The target is a glycosyltransferase family 2 protein from Phascolarctobacterium, possibly a single domain of it.

Target sequence: MNKEPLINIIVPVYNTEKYIRKCLDSIVNQTYRNLEIILVDDGSTDSSGDICDEYAHKDARIKVIHKENGGVSSARNAALDLCTPGGGTSLPLLTVMIG

Starting nanobody, numbered sequentially along the chain: QVQLVESGGGSVQAGGSLRLSCAASGNTSSLKFMGWFRQGPGKEREGVASIMIRRGSTYYTDSVKGRFTISQDNAKNTIYLQMNSLKPEDTAMYFCAGEGYSEYSGNFFETADYWGRGTQVTVSS

Here is the predicted structure of the unmutated complex.
Amino acid sequence: MNKEPLINIIVPVYNTEKYIRKCLDSIVNQTYRNLEIILVDDGSTDSSGDICDEYAHKDARIKVIHKENGGVSSARNAALDLCTPGGGTSLPLLTVMIG
Amino acid sequence: QVQLVESGGGSVQAGGSLRLSCAASGNTSSLKFMGWFRQGPGKEREGVASIMIRRGSTYYTDSVKGRFTISQDNAKNTIYLQMNSLKPEDTAMYFCAGEGYSEYSGNFFETADYWGRGTQVTVSS
């Protein structure tokens, strides 16, 4: 029973293995609990993508998209497609940049 | 695709130990996670333990933490479940499961793709 509106958090991820755990820990430990967290691994070649998958396994609010590198706009668009299967969004949306 | 074959099940007295093995064959380089599920009599199947193959990170459900250990063998494509301090409530059919890489990822215990046939573990009091 959650009175807070759902907030969608989109996190574009590209070759950020050094910082990603600190970033994700800060998001998952927020006092605001009603989150949908979409990690978009934008073609990482380091361990960033695997770290995303570890977090999704631990926290049901986290979903991960793995795609070929296309930059922040393409990562955000991929996340929006996952969030709004019927069209536009009616939910609050935040983009969080790592690093 | 990927085939999973479990072994090592059997009957033990409470307090005893068993070690389960699961050998994977086929396109095993596609595996991201492997793990164990169990289904007790009259119960729904539940996750037990999992391991991320490439990183070696392990995960356990609360009911088995400290008693069960999942591991993998570098000679390969095999995972193990060491089950210590067994209790009658651990009695179940134990299934090896796996999940491949895909564009979308979530909780392995909800999204596993590949399943073995299972091996029976019976713990008597």

All structures and binding outcomes described here are computed, and none comes from an experiment.

Round 1 tests R55Y in the binder's CDR2. Arg55 lies against the target's Asp50 and Glu54 and forms a salt bridge with the latter, but also sits near the like-charged target Arg21. Relative to the running best, here the starting design, R55Y is predicted to strongly disfavor complex formation. The variant cannot be placed reliably on the target. A rigid aromatic ring may fit this spot poorly while also giving up the salt bridge. Arg55 stays for now.

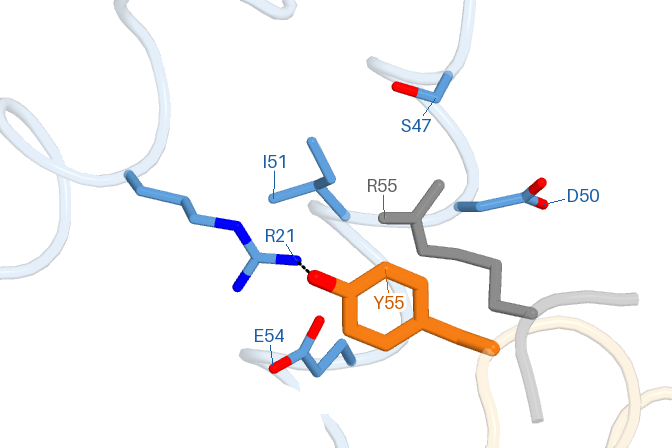
R55Y near target Arg21, Asp50, Ile51 and Glu54, with the old side chain in gray, the new one in orange and target residues in blue. In every panel, a dashed line is a polar contact in that particular model; the description keeps to bonds found in a majority of the models.

Round 2 tests R55L+Y59F+E103A. Besides Arg55, this replaces CDR2 Tyr59, which rests on target His57 and Lys58, and CDR3 Glu103, whose backbone hydrogen-bonds to that of target His66. Predicted binding after these swaps is improved, and the variant becomes the running best. Leu55 touches target Asp50, Ile51 and Glu54, Phe59 extends its contacts to Glu54, and Ala103 keeps the backbone bond. Elsewhere, binder Met52 reaches target Asp53, while binder Tyr101 and Ser105 gain hydrogen bonds to Asp50 and His66, respectively. Leucine plausibly adds hydrophobic contact and relieves repulsion from Arg21, although the three swaps share the credit.

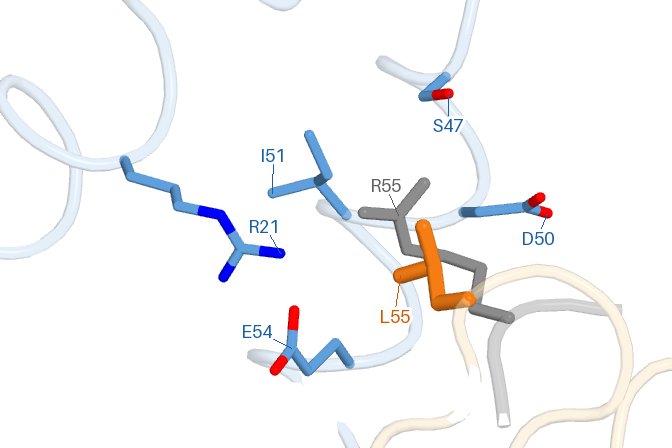
R55L near target Arg21, Asp50, Ile51 and Glu54.

Round 3 tests S102Y in CDR3, where Ser102 only grazes target His66. The variant's affinity is estimated to be close to that of the running best, and the swap is not kept. Tyr102 is just as peripheral, so its ring probably finds little surface to bury. Binder Tyr101 loses its hydrogen bond to target Asp50 at no apparent net cost.

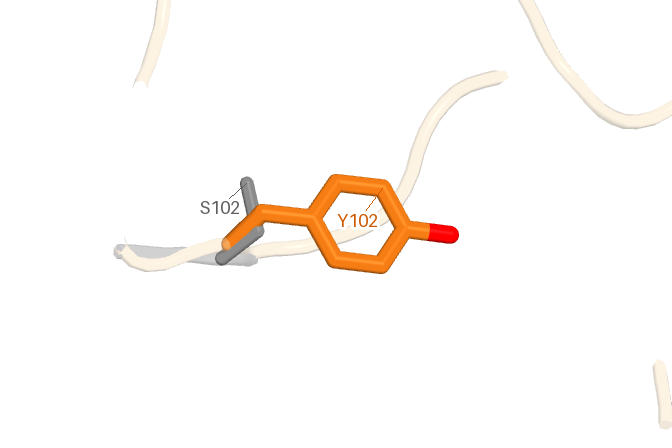
S102Y, with no target residue close enough to be drawn.

Round 4 tests S57H in CDR2. Binder Ser57 sits against target Glu54 and hydrogen-bonds to it. Once S57H is made, the modelled interaction is severely undermined, so serine stays. The new histidine keeps both interactions, but binder Leu55 loses touch with Glu54, and binder Met52 with target Asp53. The larger ring may crowd its neighbors away from the target helix.

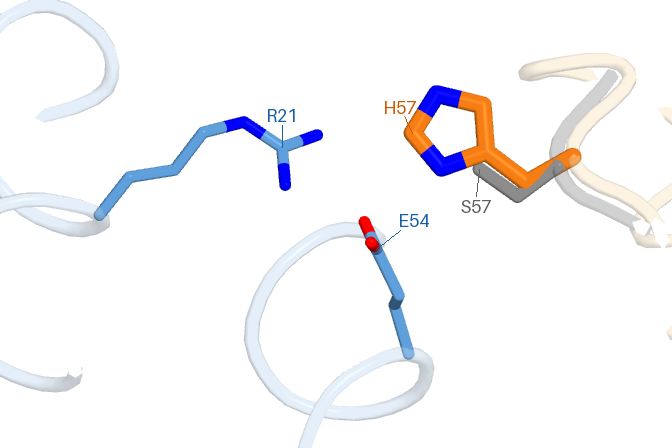
S57H near target Arg21 and Glu54.

Round 5 tests L55V+S57N+F59W+Y101G. In the binder, Leu55 covers target Asp50, Ile51 and Glu54, Ser57 bonds to Glu54, Phe59 spans Glu54, His57 and Lys58, and Tyr101 bonds to Asp50. Relative to the running best, the combination is expected to strongly disfavor complex formation, and it is dropped. No dependable bound arrangement emerges. Reshaping three CDR2 side chains together may spoil the fit to the helix, but no single swap can be blamed.

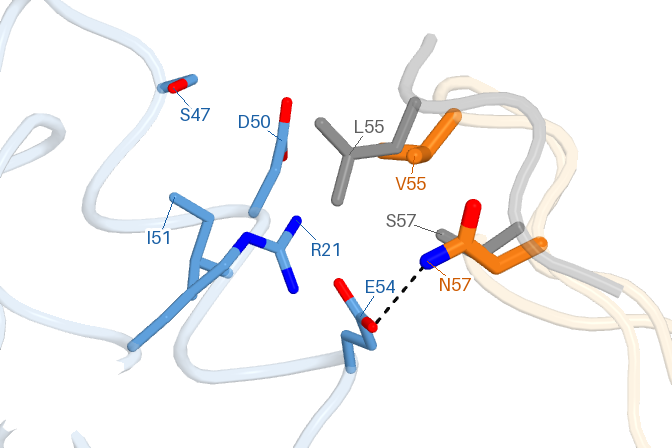
L55V and S57N near target Arg21, Asp50, Ile51 and Glu54.

Round 6 tests Y101R+Y104M+N107S, all in CDR3. Tyr101 hydrogen-bonds to target Asp50, Tyr104 leans on target Ile65, and Asn107 hydrogen-bonds to target His57. Computed binding after these swaps is reduced, and none is kept. Arg101 makes no lasting contact, Met104 touches target Leu82 instead of Ile65, and Ser107 preserves the bond to His57. The cost may lie at position 101 or 104, where the original contacts disappear.

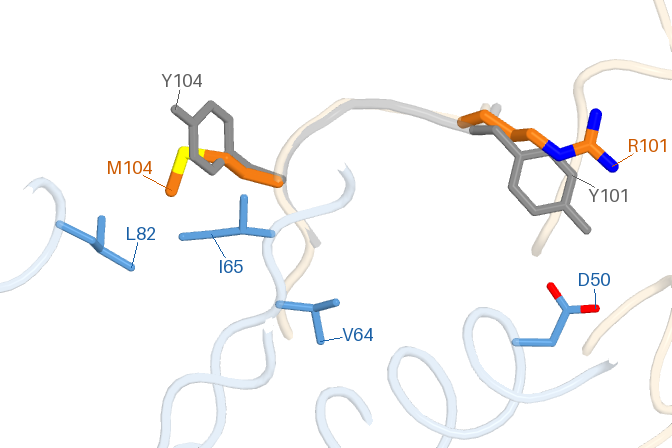
Y104M and Y101R near target Asp50, Val64, Ile65 and Leu82.

Round 7 tests K32L+S50D+S102T+F108D. Lys32 in CDR1 forms a salt bridge with target Asp53. Binder Ser50 hydrogen-bonds to target His57, Ser102 skims target His66, and Phe108 meets His57 through both close contact and a backbone hydrogen bond. The variant's affinity is estimated to be far lower than that of the running best, which stands. Its position on the target is unresolved. Removing a salt bridge and an aromatic contact while bringing two carboxylates toward an acidic helix could each contribute.

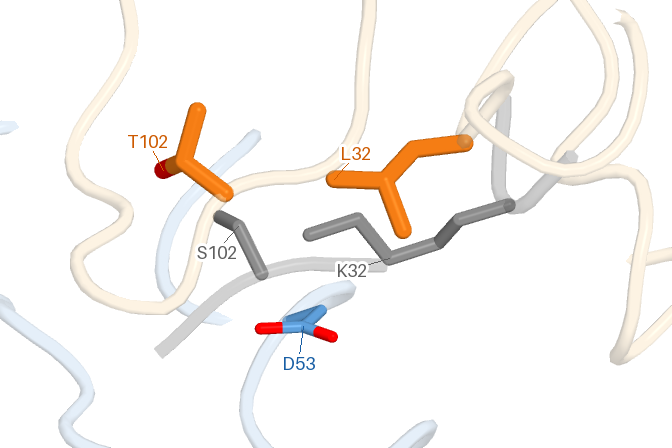
K32L and S102T, with target Asp53.

Round 8 tests G100S+N107R+F109W+T111S in CDR3. Gly100 and Thr111 have no persistent target contact, Asn107 hydrogen-bonds to target His57, and Phe109 lies against the same histidine. Once these swaps are made, the predicted interaction is strengthened, and all four are carried forward. Arg107 lies along His57 and reaches target Ala60, Trp109 stays on His57, and both serines remain off the interface. Binder Phe33 loses contact with target Asp53, and binder Ser105 its bond to His66. Fuller enclosure of His57 may explain the gain, though an effect on loop shape is also possible.

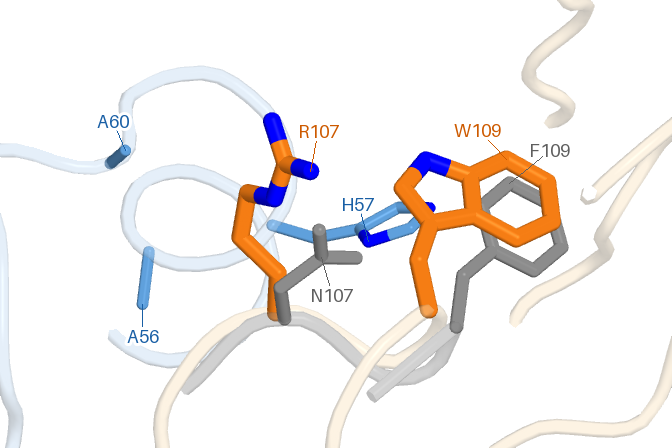
N107R and F109W near target Ala56, His57 and Ala60.

Round 9 tests M52R in CDR2, where Met52 nestles against target Asp50, Asp53 and Glu54. Relative to the running best, M52R is predicted to strongly disfavor complex formation, so methionine stays. No credible complex is obtained, despite the acidic partners on offer. The site may be too snug for a guanidinium group, which is also costly to strip of water.

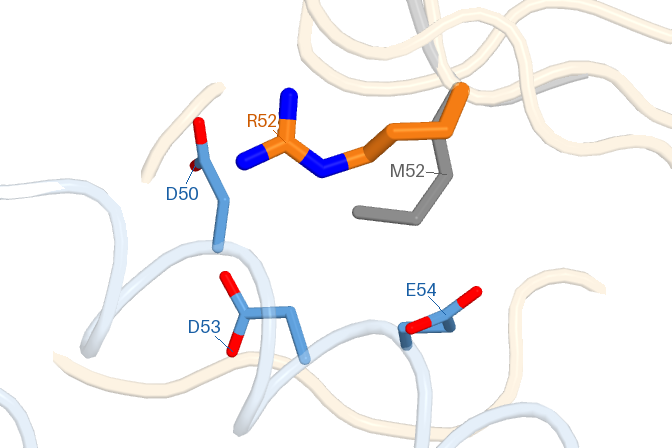
M52R, laid onto the earlier design's pose, near target Asp50, Asp53 and Glu54.

Round 10 tests R54K+L55I+Y101R+S102H. Binder Arg54 and Tyr101 engage target Asp50 by a salt bridge and a hydrogen bond, respectively. Binder Leu55 covers Asp50, Ile51 and Glu54, and Ser102 brushes target His66. Modelled binding after these swaps is reduced, and the set is discarded. Lys54 and Arg101 both form salt bridges with Asp50, and His102 remains marginal, but Ile55 misses Ile51. The added charge pairing may not make up for lost hydrophobic contact, although the swaps are not separated.

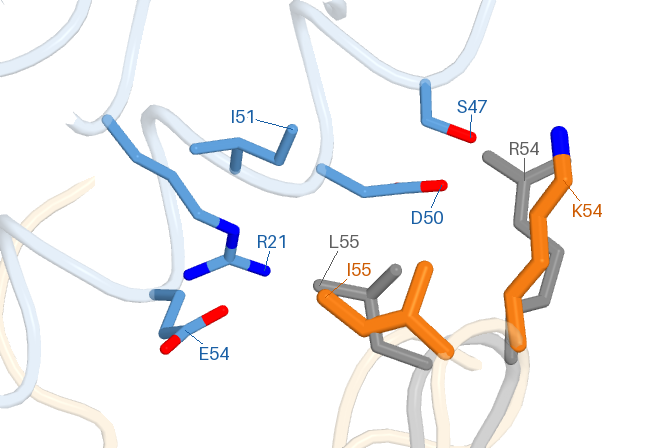
L55I and R54K near target Arg21, Asp50, Ile51 and Glu54.

Round 11 tests L55T+A103I+S105G+W109F. Binder Leu55 sits on target Asp50, Ile51 and Glu54, and Trp109 on target His57. Binder Ala103 and Ser105 pair through their backbones with target His66 and Val64, and Ser105 also rests on Val64 and hydrogen-bonds to Asp53. The variant's affinity is estimated to be much lower than that of the running best, which is retained. Both backbone bonds survive and Phe109 still meets His57, but Thr55 touches only Asp50 and Gly105 loses the serine's other contacts. The Met52–Asp53 and Tyr101–Asp50 contacts between binder and target also vanish. Backbone pairing apparently cannot compensate for this much lost side-chain contact.

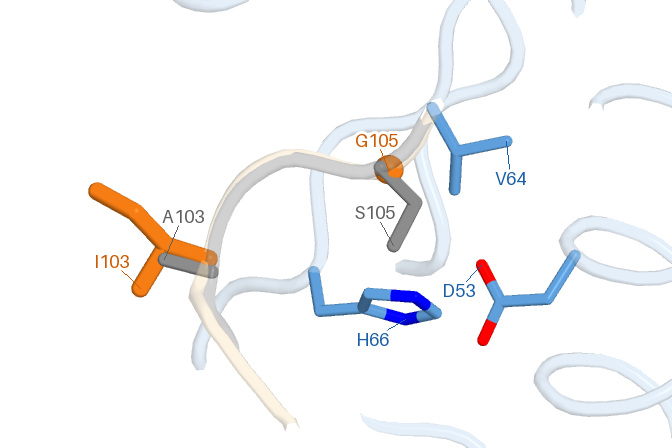
S105G and A103I near target Asp53, Val64 and His66.

Round 12 tests Y104L in CDR3, where Tyr104 lies against target Ile65. Once Y104L is made, the computed interaction is preserved much as in the running best, and the swap is not adopted. Leu104 touches both Ile65 and target Leu82, and binder Ser105 regains its bond to target His66. This hydrophobic patch seems not to require an aromatic ring.

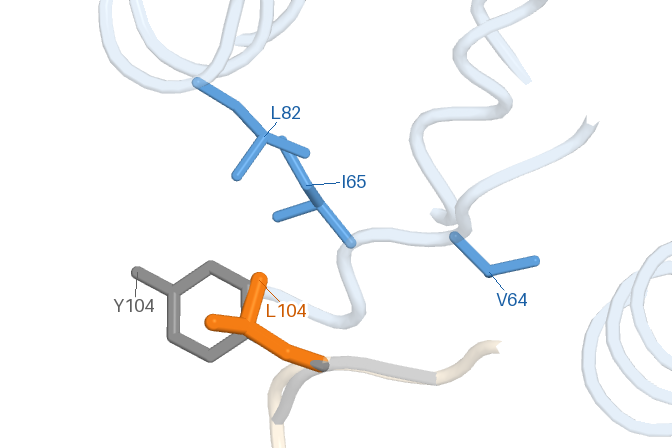
Y104L near target Val64, Ile65 and Leu82.

Round 13 tests R54K+F59V+R107N. Binder Arg54 pairs with target Asp50, Phe59 spans target Glu54, His57 and Lys58, and Arg107 lies on His57 and Ala60. Relative to the running best, these swaps are expected to strongly disfavor complex formation, and they are set aside. Lys54 keeps the salt bridge, but Val59 reaches only His57, which Asn107 scarcely meets. Binder Tyr104 moves from target Ile65 to Lys63, and the contacts of binder Met52 with Asp53 and Tyr101 with Asp50 are again lost. Thinner coverage around His57 may let the binder shift.

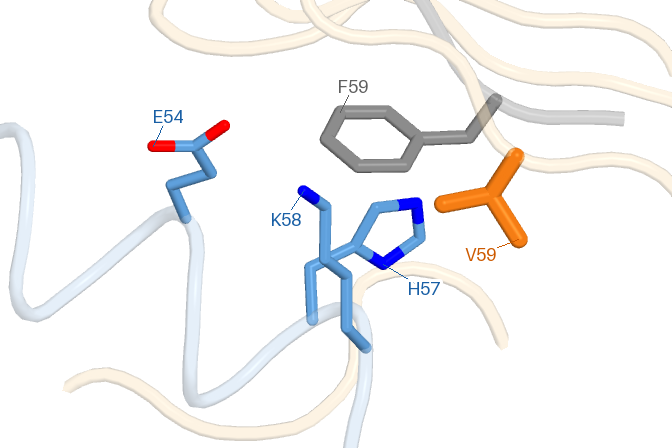
F59V near target Glu54, His57 and Lys58.

Round 14 tests F33Y in CDR1, where Phe33 rests against target His57. Predicted binding after F33Y is reduced, so phenylalanine stays. Tyr33 keeps that contact and adds a hydrogen bond to the backbone of target Asp53, while binder Met52 loses touch with Asp53. The new bond may not repay the cost of burying a hydroxyl in a crowded spot.

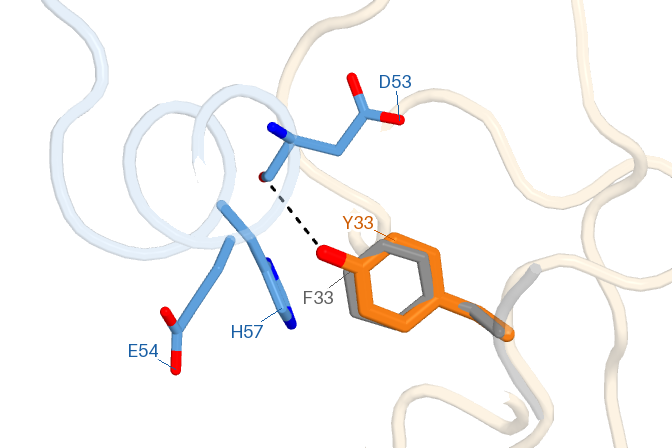
F33Y near target Asp53, Glu54 and His57.

Round 15 tests R107L in CDR3, where Arg107 contacts target His57 and Ala60. The variant's affinity is estimated to be lower than that of the running best, and the swap is not kept. Leu107 touches the same residues, so the contacts do not explain the difference. A polar side chain may be better suited here.

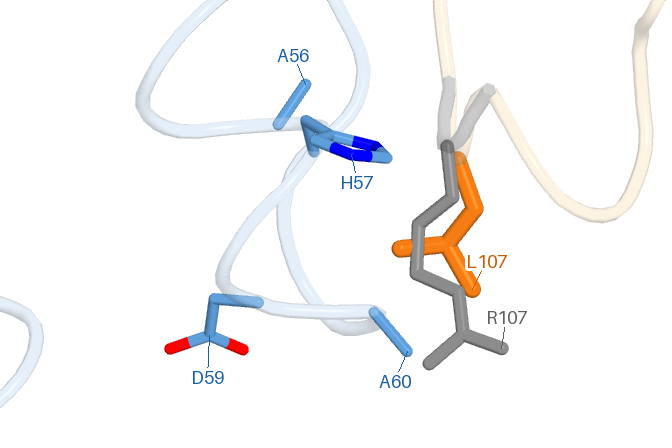
R107L near target Ala56, His57, Asp59 and Ala60.

Round 16 tests R107S, replacing the same arginine on target His57 and Ala60. Once R107S is made, the modelled interaction is preserved at about the level of the running best, which keeps Arg107. Ser107 gives up Ala60 but hydrogen-bonds to His57, apparently an even trade. This suggests that neither length nor positive charge is essential here, and that the gain in round 8 does not depend on arginine alone.

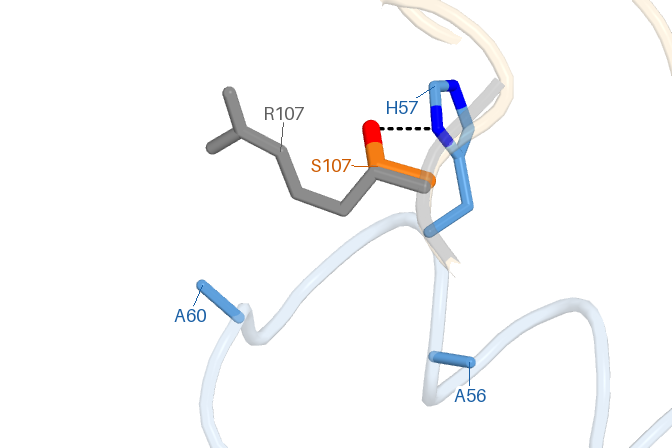
R107S near target Ala56, His57 and Ala60.

Round 17 tests F59L in CDR2, where Phe59 contacts target Glu54, His57 and Lys58. Relative to the running best, F59L is predicted to favor complex formation, and it is carried forward. Leu59 keeps His57 and Lys58 but releases Glu54. Binder Ser50 now sits snugly against His57 as well as bonding to it, while binder Met52 loses Asp53, showing that this contact is dispensable in the model. Leucine may let CDR2 settle closer around His57 while still reaching Lys58, which valine does not.

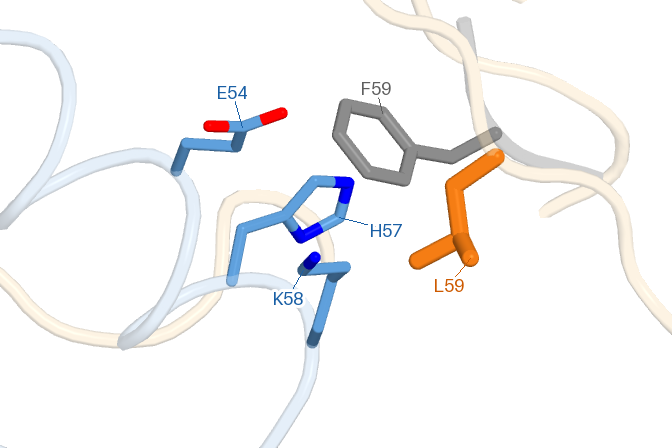
F59L near target Glu54, His57 and Lys58.

The round 17 design is the best overall. It carries R55L+Y59L+G100S+E103A+N107R+F109W+T111S, has a confidently modelled interface, and is predicted to bind far better than the starting nanobody.

Final sequence: QVQLVESGGGSVQAGGSLRLSCAASGNTSSLKFMGWFRQGPGKEREGVASIMIRLGSTLYTDSVKGRFTISQDNAKNTIYLQMNSLKPEDTAMYFCAGESYSAYSGRFWESADYWGRGTQVTVSS

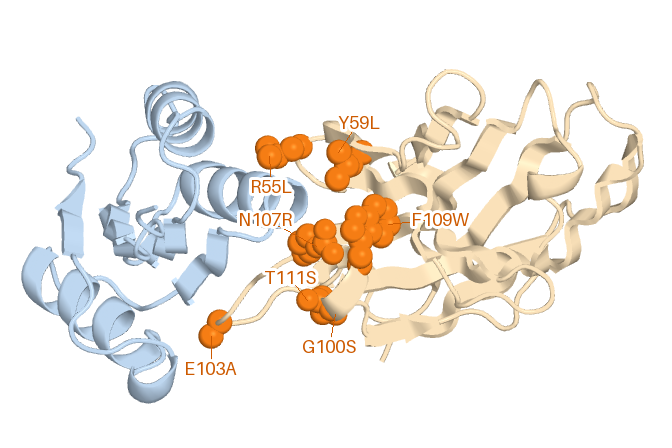
The final complex, with the target in pale blue, the binder in pale orange and the side chains that differ from the start as orange spheres.

The predictions favor a binder that grips the target helix from Asp50 to Lys58 and pairs its CDR3 backbone, at positions 103 and 105, with target Val64 and His66. Target His57 is the hub, surrounded by the binder's hydrophobic Phe33, Leu59, Phe108 and Trp109, along with Ser50 and either arginine or serine at 107. The helix's acidic residues are met by binder Lys32 and Ser105 at Asp53, Arg54 and Tyr101 at Asp50, and a small Ser57 at Glu54. Between these polar contacts, the favored designs place methionine at binder position 52 and leucine at 55, the latter reaching target Ile51. Tyrosine and leucine serve about equally at binder position 104, against target Ile65, and position 102 appears to offer little.

The clearest swaps to avoid, each disfavored on its own, are arginine at binder position 52, tyrosine at 33 or 55, histidine at 57 and leucine at 107. Beta-branched residues at 55 or 59, glycine at 105 and aspartate at 50 or 108 are suspect, but appear only in combinations. On this acidic surface, the predictions favor side chains that fit closely over those that merely add a positive charge or a hydrogen bond.